An asparagine in a loop of the target, flanked by a tyrosine and a glutamate, takes hydrogen bonds from CDR1, CDR2 and CDR3 of the starting binder, a 114-residue nanobody. The target is a Cupin 2 conserved barrel domain-containing protein from the Closterium peracerosum-strigosum-littorale complex. All structures and binding effects here are computed, not measured.

Target sequence: MCFTERPVVQKINKLYQENFGFGGLVHVTLSGAVHHGNKGVEVWLQTFAPGYATNVRSQEQDTVVVVLRGEGALRFRPNHTDHVSPAPFESTPFRANSTVIIPRNTVHQLVNSSKKRLQFLHIFGKPPIRFREFASWEEAQGKKVFPGPFDRKCLPGSFFGGHRASPSQDM

Starting nanobody: DVQLQESGGGLVQAGGSLRLSCAASGSTLSFSGIGWWRQAPGKEREFVARINDNGGTYLADSVKGRFTISIDSAENTLALQMNRLKPEDTAVYYCFARSVNEYWGQGTQVTVSS

The predicted pose of the binder on its target:
Amino acid sequence: MCFTERPVVQKINKLYQENFGFGGLVHVTLSGAVHHGNKGVEVWLQTFAPGYATNVRSQEQDTVVVVLRGEGALRFRPNHTDHVSPAPFESTPFRANSTVIIPRNTVHQLVNSSKKRLQFLHIFGKPPIRFREFASWEEAQGKKVFPGPFDRKCLPGSFFGGHRASPSQDM
Amino acid sequence: DVQLQESGGGLVQAGGSLRLSCAASGSTLSFSGIGWWRQAPGKEREFVARINDNGGTYLADSVKGRFTISIDSAENTLALQMNRLKPEDTAVYYCFARSVNEYWGQGTQVTVSS
């Protein structure tokens, strides 16, 4: 059984770690609706290798990113104008000890253009997280994405998460 | 210095099948998505299919149910299986990978005859 109704303390390095992006994204769900029954807040710990960037996406939840290590940039669609800007996106750099505030439904991309690992917390309201993904910055509407593999199904007696990933040693 | 190399294009009759492959080479690379776009003569490139960093697959409505995108983990290659091909599928097909930069292959021609 995945979740109980009582408070718990977890060691992050014992949580299931998933590797995506052909090795460029390391993901750990610290708290979420599927893993912990948390219906108010979801929290991810993510590490981006040098050169990794998310897909262009939006989510229906407000998002706060807390940058723990390294540096990167937030790219986002400017000013509610889908096509009048001369650039397809604006870019704002960030580094450790920063917060990145992403209002709901903002089309954005998080990037690590540095030579170092970038590590941060993603904090979302009201899981499950409902994404739209965009094939290009010019696409007016993204395609809805059902909660992805980050929200793994909790299965009784099943050990779907703990067998496949390396330890979270680079956190 | 990422290079994407497509293969598997060619001429096929309507209703037939074709399998495209894409191999990535270069230095250490991290992609949030890898997939296929196509460009018919006189038209702009259009999205065909993508595999995202979360393992999800996405296809354009015009190819849904006919095309399948996958990764051959043994070969570290991206594949596009194209079934029930139509003349409207005639285009140059480009492999595409997204990281901080966007990388494109040189393209492979697919021609579907009546």

Numbering is sequential along each chain, not by an antibody scheme. Residues belong to the binder unless marked as the target's.

Step 1 makes S30A in CDR1 and V100A in CDR3, and the prediction reads as a gain for binding. Ala30 rests against target Tyr52 as the serine does. Ala100 gives up valine's contact with target Ser113 but keeps the backbone hydrogen bonds to target Gly51 and Arg75, which need no large side chain. The contacts do not explain the gain. This design becomes the current lead.

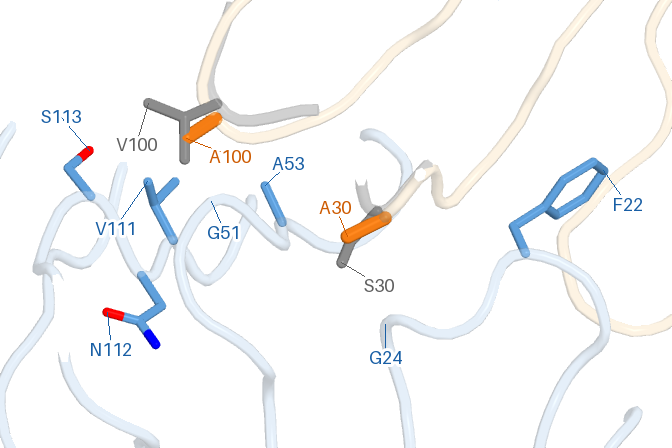
V100A and S30A near target Phe22, Gly51 and Ser113, with old side chains gray, new ones orange and target residues blue. Dashes in these pictures mark polar contacts in a single prediction; the text goes by what most predictions agree on, which may be fewer bonds.

Step 2 combines G33Q, I34L and A100P, and by the model's reckoning the variant is a far weaker binder than the current lead. It has no reliable placement on the target. In the lead, Gly33 grazes target Asn55 and Ile34 meets target Phe22. Glutamine may crowd the former, and proline, lacking an amide hydrogen, may upset the backbone pairing with target Gly51.

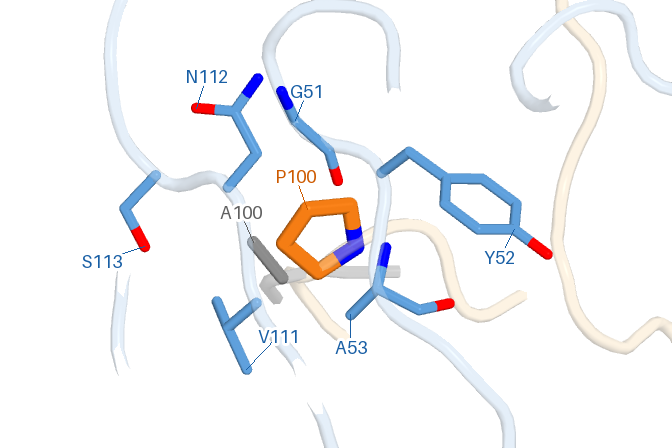
A100P, overlaid on the earlier design's pose, beside target Gly51, Tyr52 and Ser113.

Introduce L29N, S32T and G33K into CDR1 at step 3, and what you get is a steep decline in predicted binding. The new contacts are uncertain. Leu29 only brushes target Phe22, but Ser32 nestles against target Tyr52, Thr54 and Asn55 and hydrogen-bonds to that loop. An added methyl there, or a long lysine next door, may not fit.

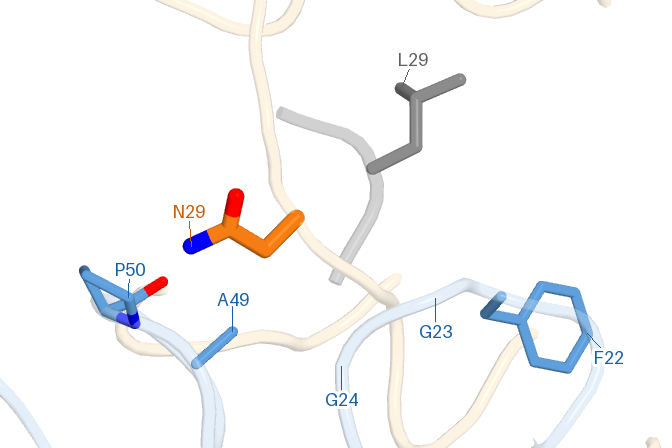
L29N, overlaid on the earlier design's pose, near target Phe22, Gly24 and Pro50.

After L29F, S32D and N52V in step 4, the binder shows a large loss in predicted affinity. No dependable pose emerges. Valine cannot make the side-chain hydrogen bonds that CDR2's Asn52 offers target Asn55 and Glu133, and aspartate would bring a charge into Ser32's close polar fit. Either could contribute.

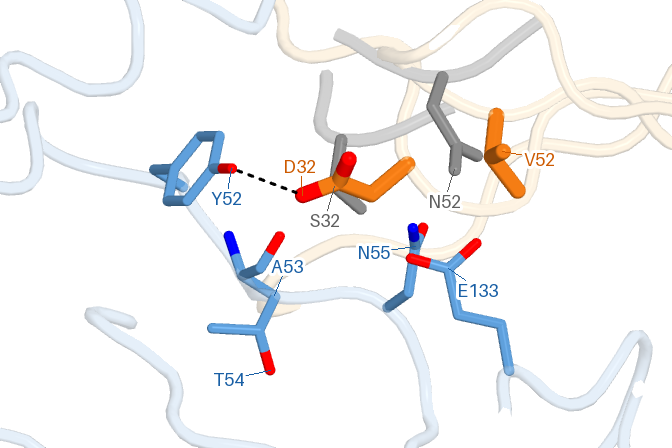
S32D and N52V with target Tyr52, Asn55 and Glu133.

Step 5 pairs S32N with R50Y, which the model sees as a heavy loss for binding. The variant cannot be placed with confidence. Tyrosine cannot replace the salt bridge from CDR2's Arg50 to target Glu133, and position 32 again grows larger, so the blame cannot be divided.

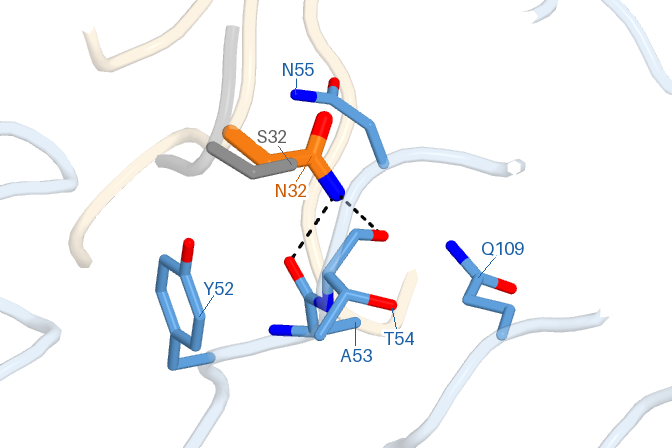
S32N among target Tyr52, Ala53, Thr54 and Asn55.

In step 6, the A30T, Y58D and A100V variant is computed to be a much weaker binder than the current lead. Thr30 shifts from target Tyr52 to Gly24, and Val100 regains target Ser113. In CDR2, Tyr58 hydrogen-bonds to target Glu133 and lies against target Val145. Aspartate trades this for a salt bridge to target Lys143 but sits near the like charge of target Glu133, a plausible cost. Ser32 and Asn52 also lose contacts with target Asn55.

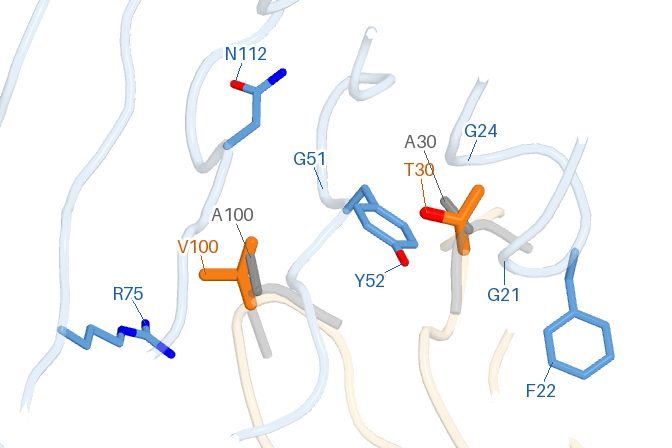
A100V and A30T near target Gly24, Gly51, Tyr52 and Arg75.

Put in A30K, N52H, Y58L and R98N at step 7, and the result is a decline in modelled binding. Lys30 adds a hydrogen bond to the backbone of target Phe22, and His52 keeps asparagine's partners. In CDR3, Asn98 bonds to target Thr54, Asn55 and Gln109, whereas arginine reaches the backbone of target Phe134 and Ala135. Leu58 touches only target Lys143, and Ser32 loses part of its hold on target Asn55. The new bonds apparently do not cover the losses.

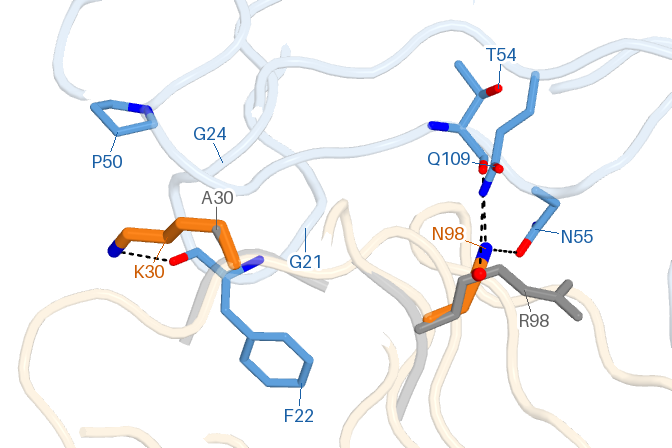
A30K and R98N with target Phe22, Thr54, Asn55 and Gln109.

After step 8's L29T, Y58I, S99P and A100S, expected affinity falls far below the current lead's. There is no trustworthy pose to inspect. Isoleucine removes Tyr58's ring and hydroxyl, while proline may distort CDR3 where Ser99 hydrogen-bonds to the backbone of target Gly51.

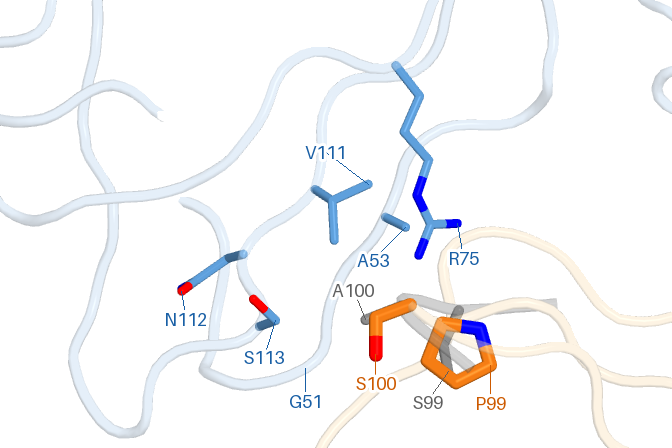
A100S and S99P beside target Gly51, Arg75 and Ser113.

Step 9 brings F31L, R50S, Y58F and R98K, in the model's view a severe loss for binding. Its placement is unresolved. Ring packing by Phe31 on target Phe22 and Arg98's bonds to the target backbone are both at stake, but the least conservative edit is R50S, which removes the charge partner of target Glu133.

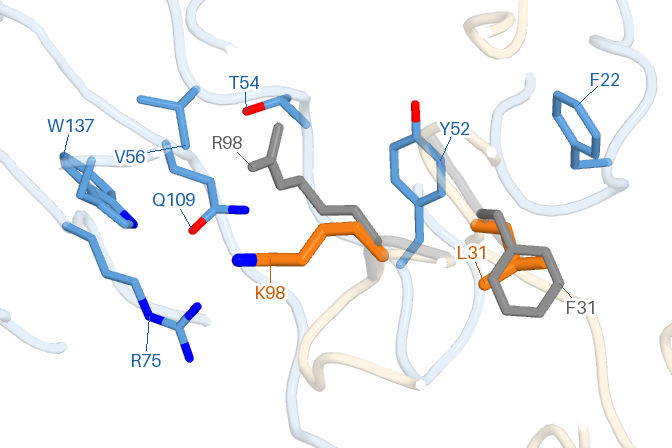
R98K and F31L, overlaid on the earlier design's pose, near target Phe22, Thr54 and Gln109.

Step 10 makes G33S, I34M and R98Q, and the model rates the variant a stronger binder than the current lead. Ser33 hydrogen-bonds to target Asn55, which glycine hardly reaches, although Ser32 loses its packing and backbone bond there. Met34 has no steady contact, and Gln98 gives up arginine's bonds to the target backbone. The small new hydroxyl is a plausible source of the gain, though it is not tested alone. All three edits carry forward.

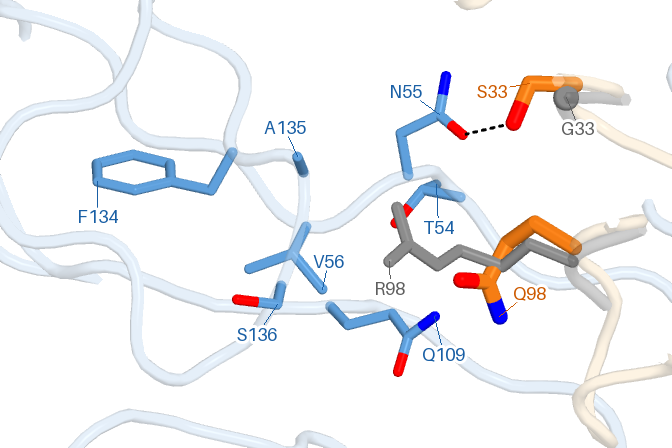
R98Q and G33S with target Asn55, Gln109, Phe134 and Ala135.

Add T28G, N54G, G56N and Y58F in step 11, and predicted binding improves. Phe58 lies against target Glu133, Lys143 and Val145, where the lead's tyrosine meets only the valine; a ring suits the carbon stretches of those side chains. Asn56 gains contact with target Val145, Gly54 largely withdraws from target Phe20 and Pro149, and position 28 loses a faint touch on target Pro50. Ser32 recovers its backbone bond to target Asn55 as Asn52 loses its bond there. Target Lys143 loses both a salt bridge from Asp61 and the nearby like charge of Lys64. Credit cannot be assigned, and all four edits join the current lead.

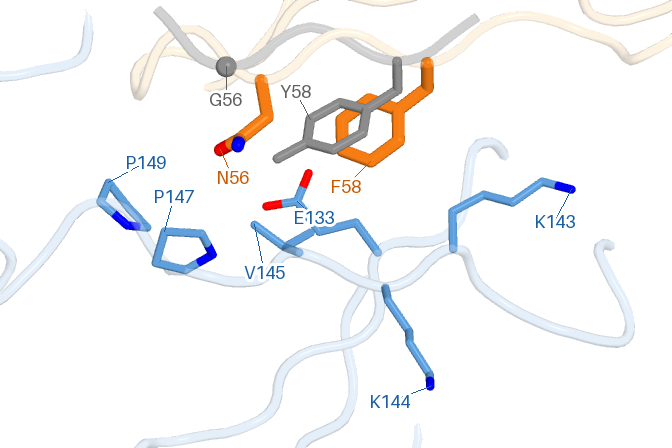
Y58F and G56N near target Glu133, Lys143 and Val145.

With S33Y and G54N in step 12, the binder shows a large loss in computed affinity. Tyr33 leans on target Asn55 without serine's hydrogen bond, and Ser32's backbone bond there goes too, suggesting that the ring is too bulky. Asn54 returns to target Pro149, but Asn56 leaves target Val145.

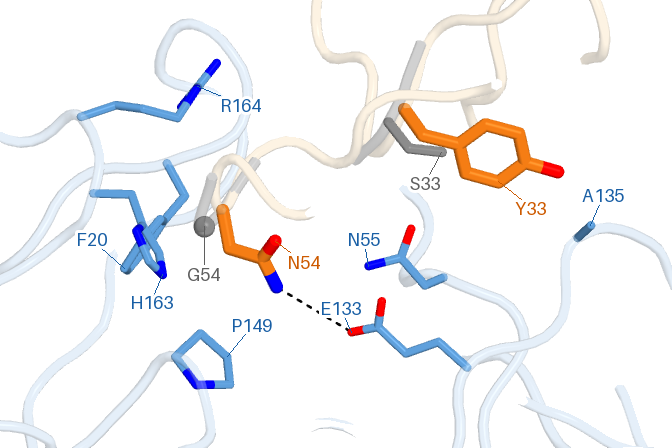
G54N and S33Y with target Phe20, Asn55 and Pro149.

Step 13 tries D53H, N56G, F58Y and A100V, a major loss for binding as the model sees it. His53 touches target Phe20 and Phe22 but lacks Asp53's hydrogen bonds to target Tyr52 and the Gly21 backbone. Positions 56 and 58 both leave target Val145, and Val100 lacks the backbone bond to target Arg75. New hydrogen bonds, including Tyr58 to target Glu139, seem not to compensate.

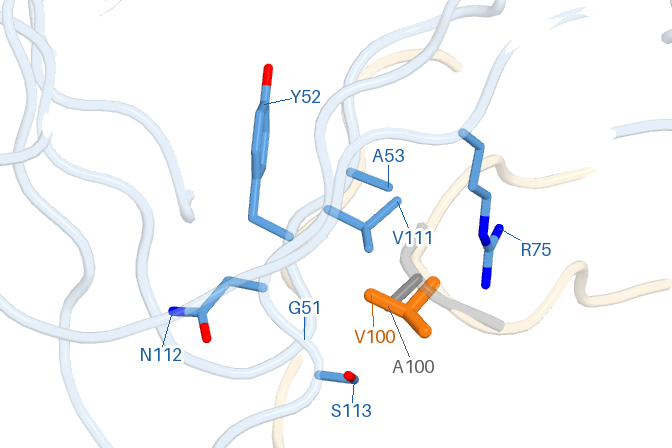
A100V beside target Gly51, Arg75 and Ser113.

By the model's reckoning, step 14's F31I and Q98I variant is about as good a binder as the current lead. Ile31 still covers target Phe22 and adds a backbone bond to target Gly21. Ile98, like glutamine, only skims the target. Arg50 gains a hydrogen bond to target Asn55 as Ser32 loses one, so the changes may cancel. Neither edit is kept.

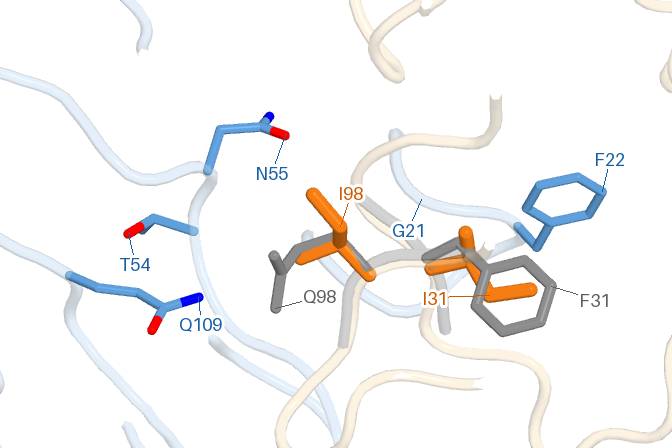
F31I and Q98I with target Gly21, Phe22, Asn55 and Gln109.

Introduce S33E, G54Y and A100L at step 15, and predicted binding drops sharply. Glu33 still bonds to target Asn55 but brings negative charge close to target Glu133, and Ser32 loses hydrogen bonds to target Asn55. Leu100 reaches target Val111 yet forfeits the backbone bonds to target Gly51 and Arg75. These costs probably outweigh Tyr54's new contacts with target Arg57, Pro149, Phe150 and Arg152.

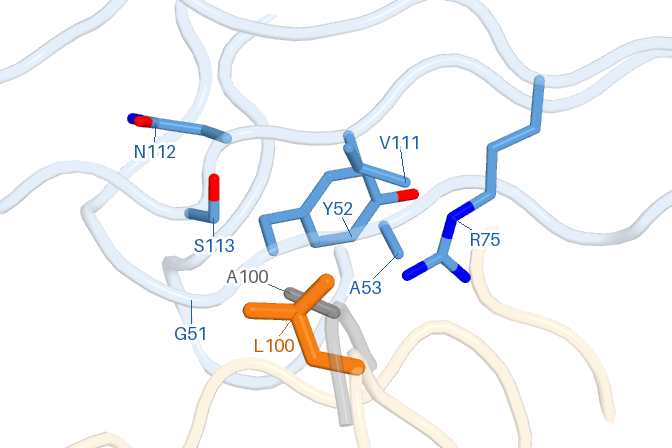
A100L near target Gly51, Arg75 and Val111.

After M34I, S99G and A100V in step 16, the binder shows a loss in modelled affinity relative to the current lead. Positions 34 and 99 stay marginal to the interface. Val100 again lacks alanine's backbone bond to target Arg75, though valine makes it in earlier designs, and glycine may loosen CDR3. The contacts explain this only partly.

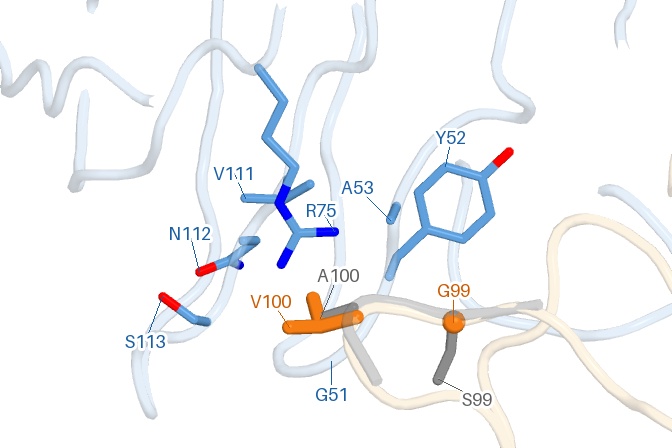
A100V and S99G beside target Gly51, Ala53 and Arg75.

The best design is the one from step 11, predicted to bind far better than the start, with a confidently modelled interface. It carries T28G, S30A, G33S, I34M, N54G, G56N, Y58F, R98Q and V100A.

Final nanobody: DVQLQESGGGLVQAGGSLRLSCAASGSGLAFSSMGWWRQAPGKEREFVARINDGGNTFLADSVKGRFTISIDSAENTLALQMNRLKPEDTAVYYCFAQSANEYWGQGTQVTVSS

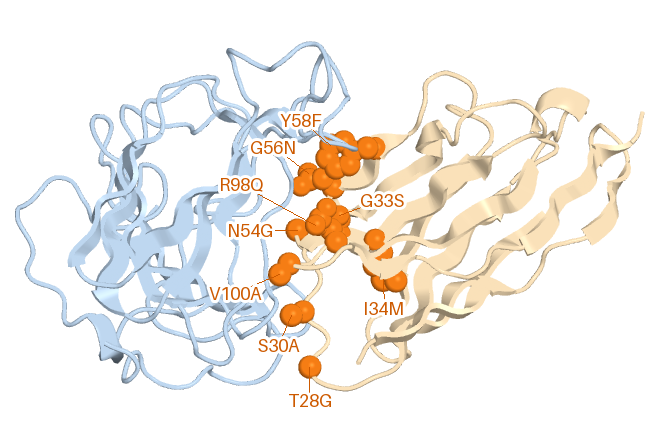
The whole final complex, with the target pale blue, the binder pale orange and side chains that differ from the start as orange spheres.

Because every step bundles edits, preferences at single positions are inferences. The predictions favor small hydroxyl side chains, Ser32 and Ser33, against the target loop from Tyr52 to Asn55. They favor Arg50 and Asn52 as charged and polar partners for target Glu133, and Asp53 bonding to target Gly21 and Tyr52. Target Phe22 takes a hydrophobic residue at 31, either phenylalanine or isoleucine. Phe58 and Asn56 cover target Val145, and framework Trp37 and Phe47 rest on target Ala135. Alanine suffices at 100, where the backbone bonds to target Gly51 and Arg75, and position 98 does not need arginine. The predictions disfavor designs that enlarge Ser32, put bulk at 33, remove Arg50, bring acidic side chains near target Glu133 from 33 or 58, or place proline at 99 or 100.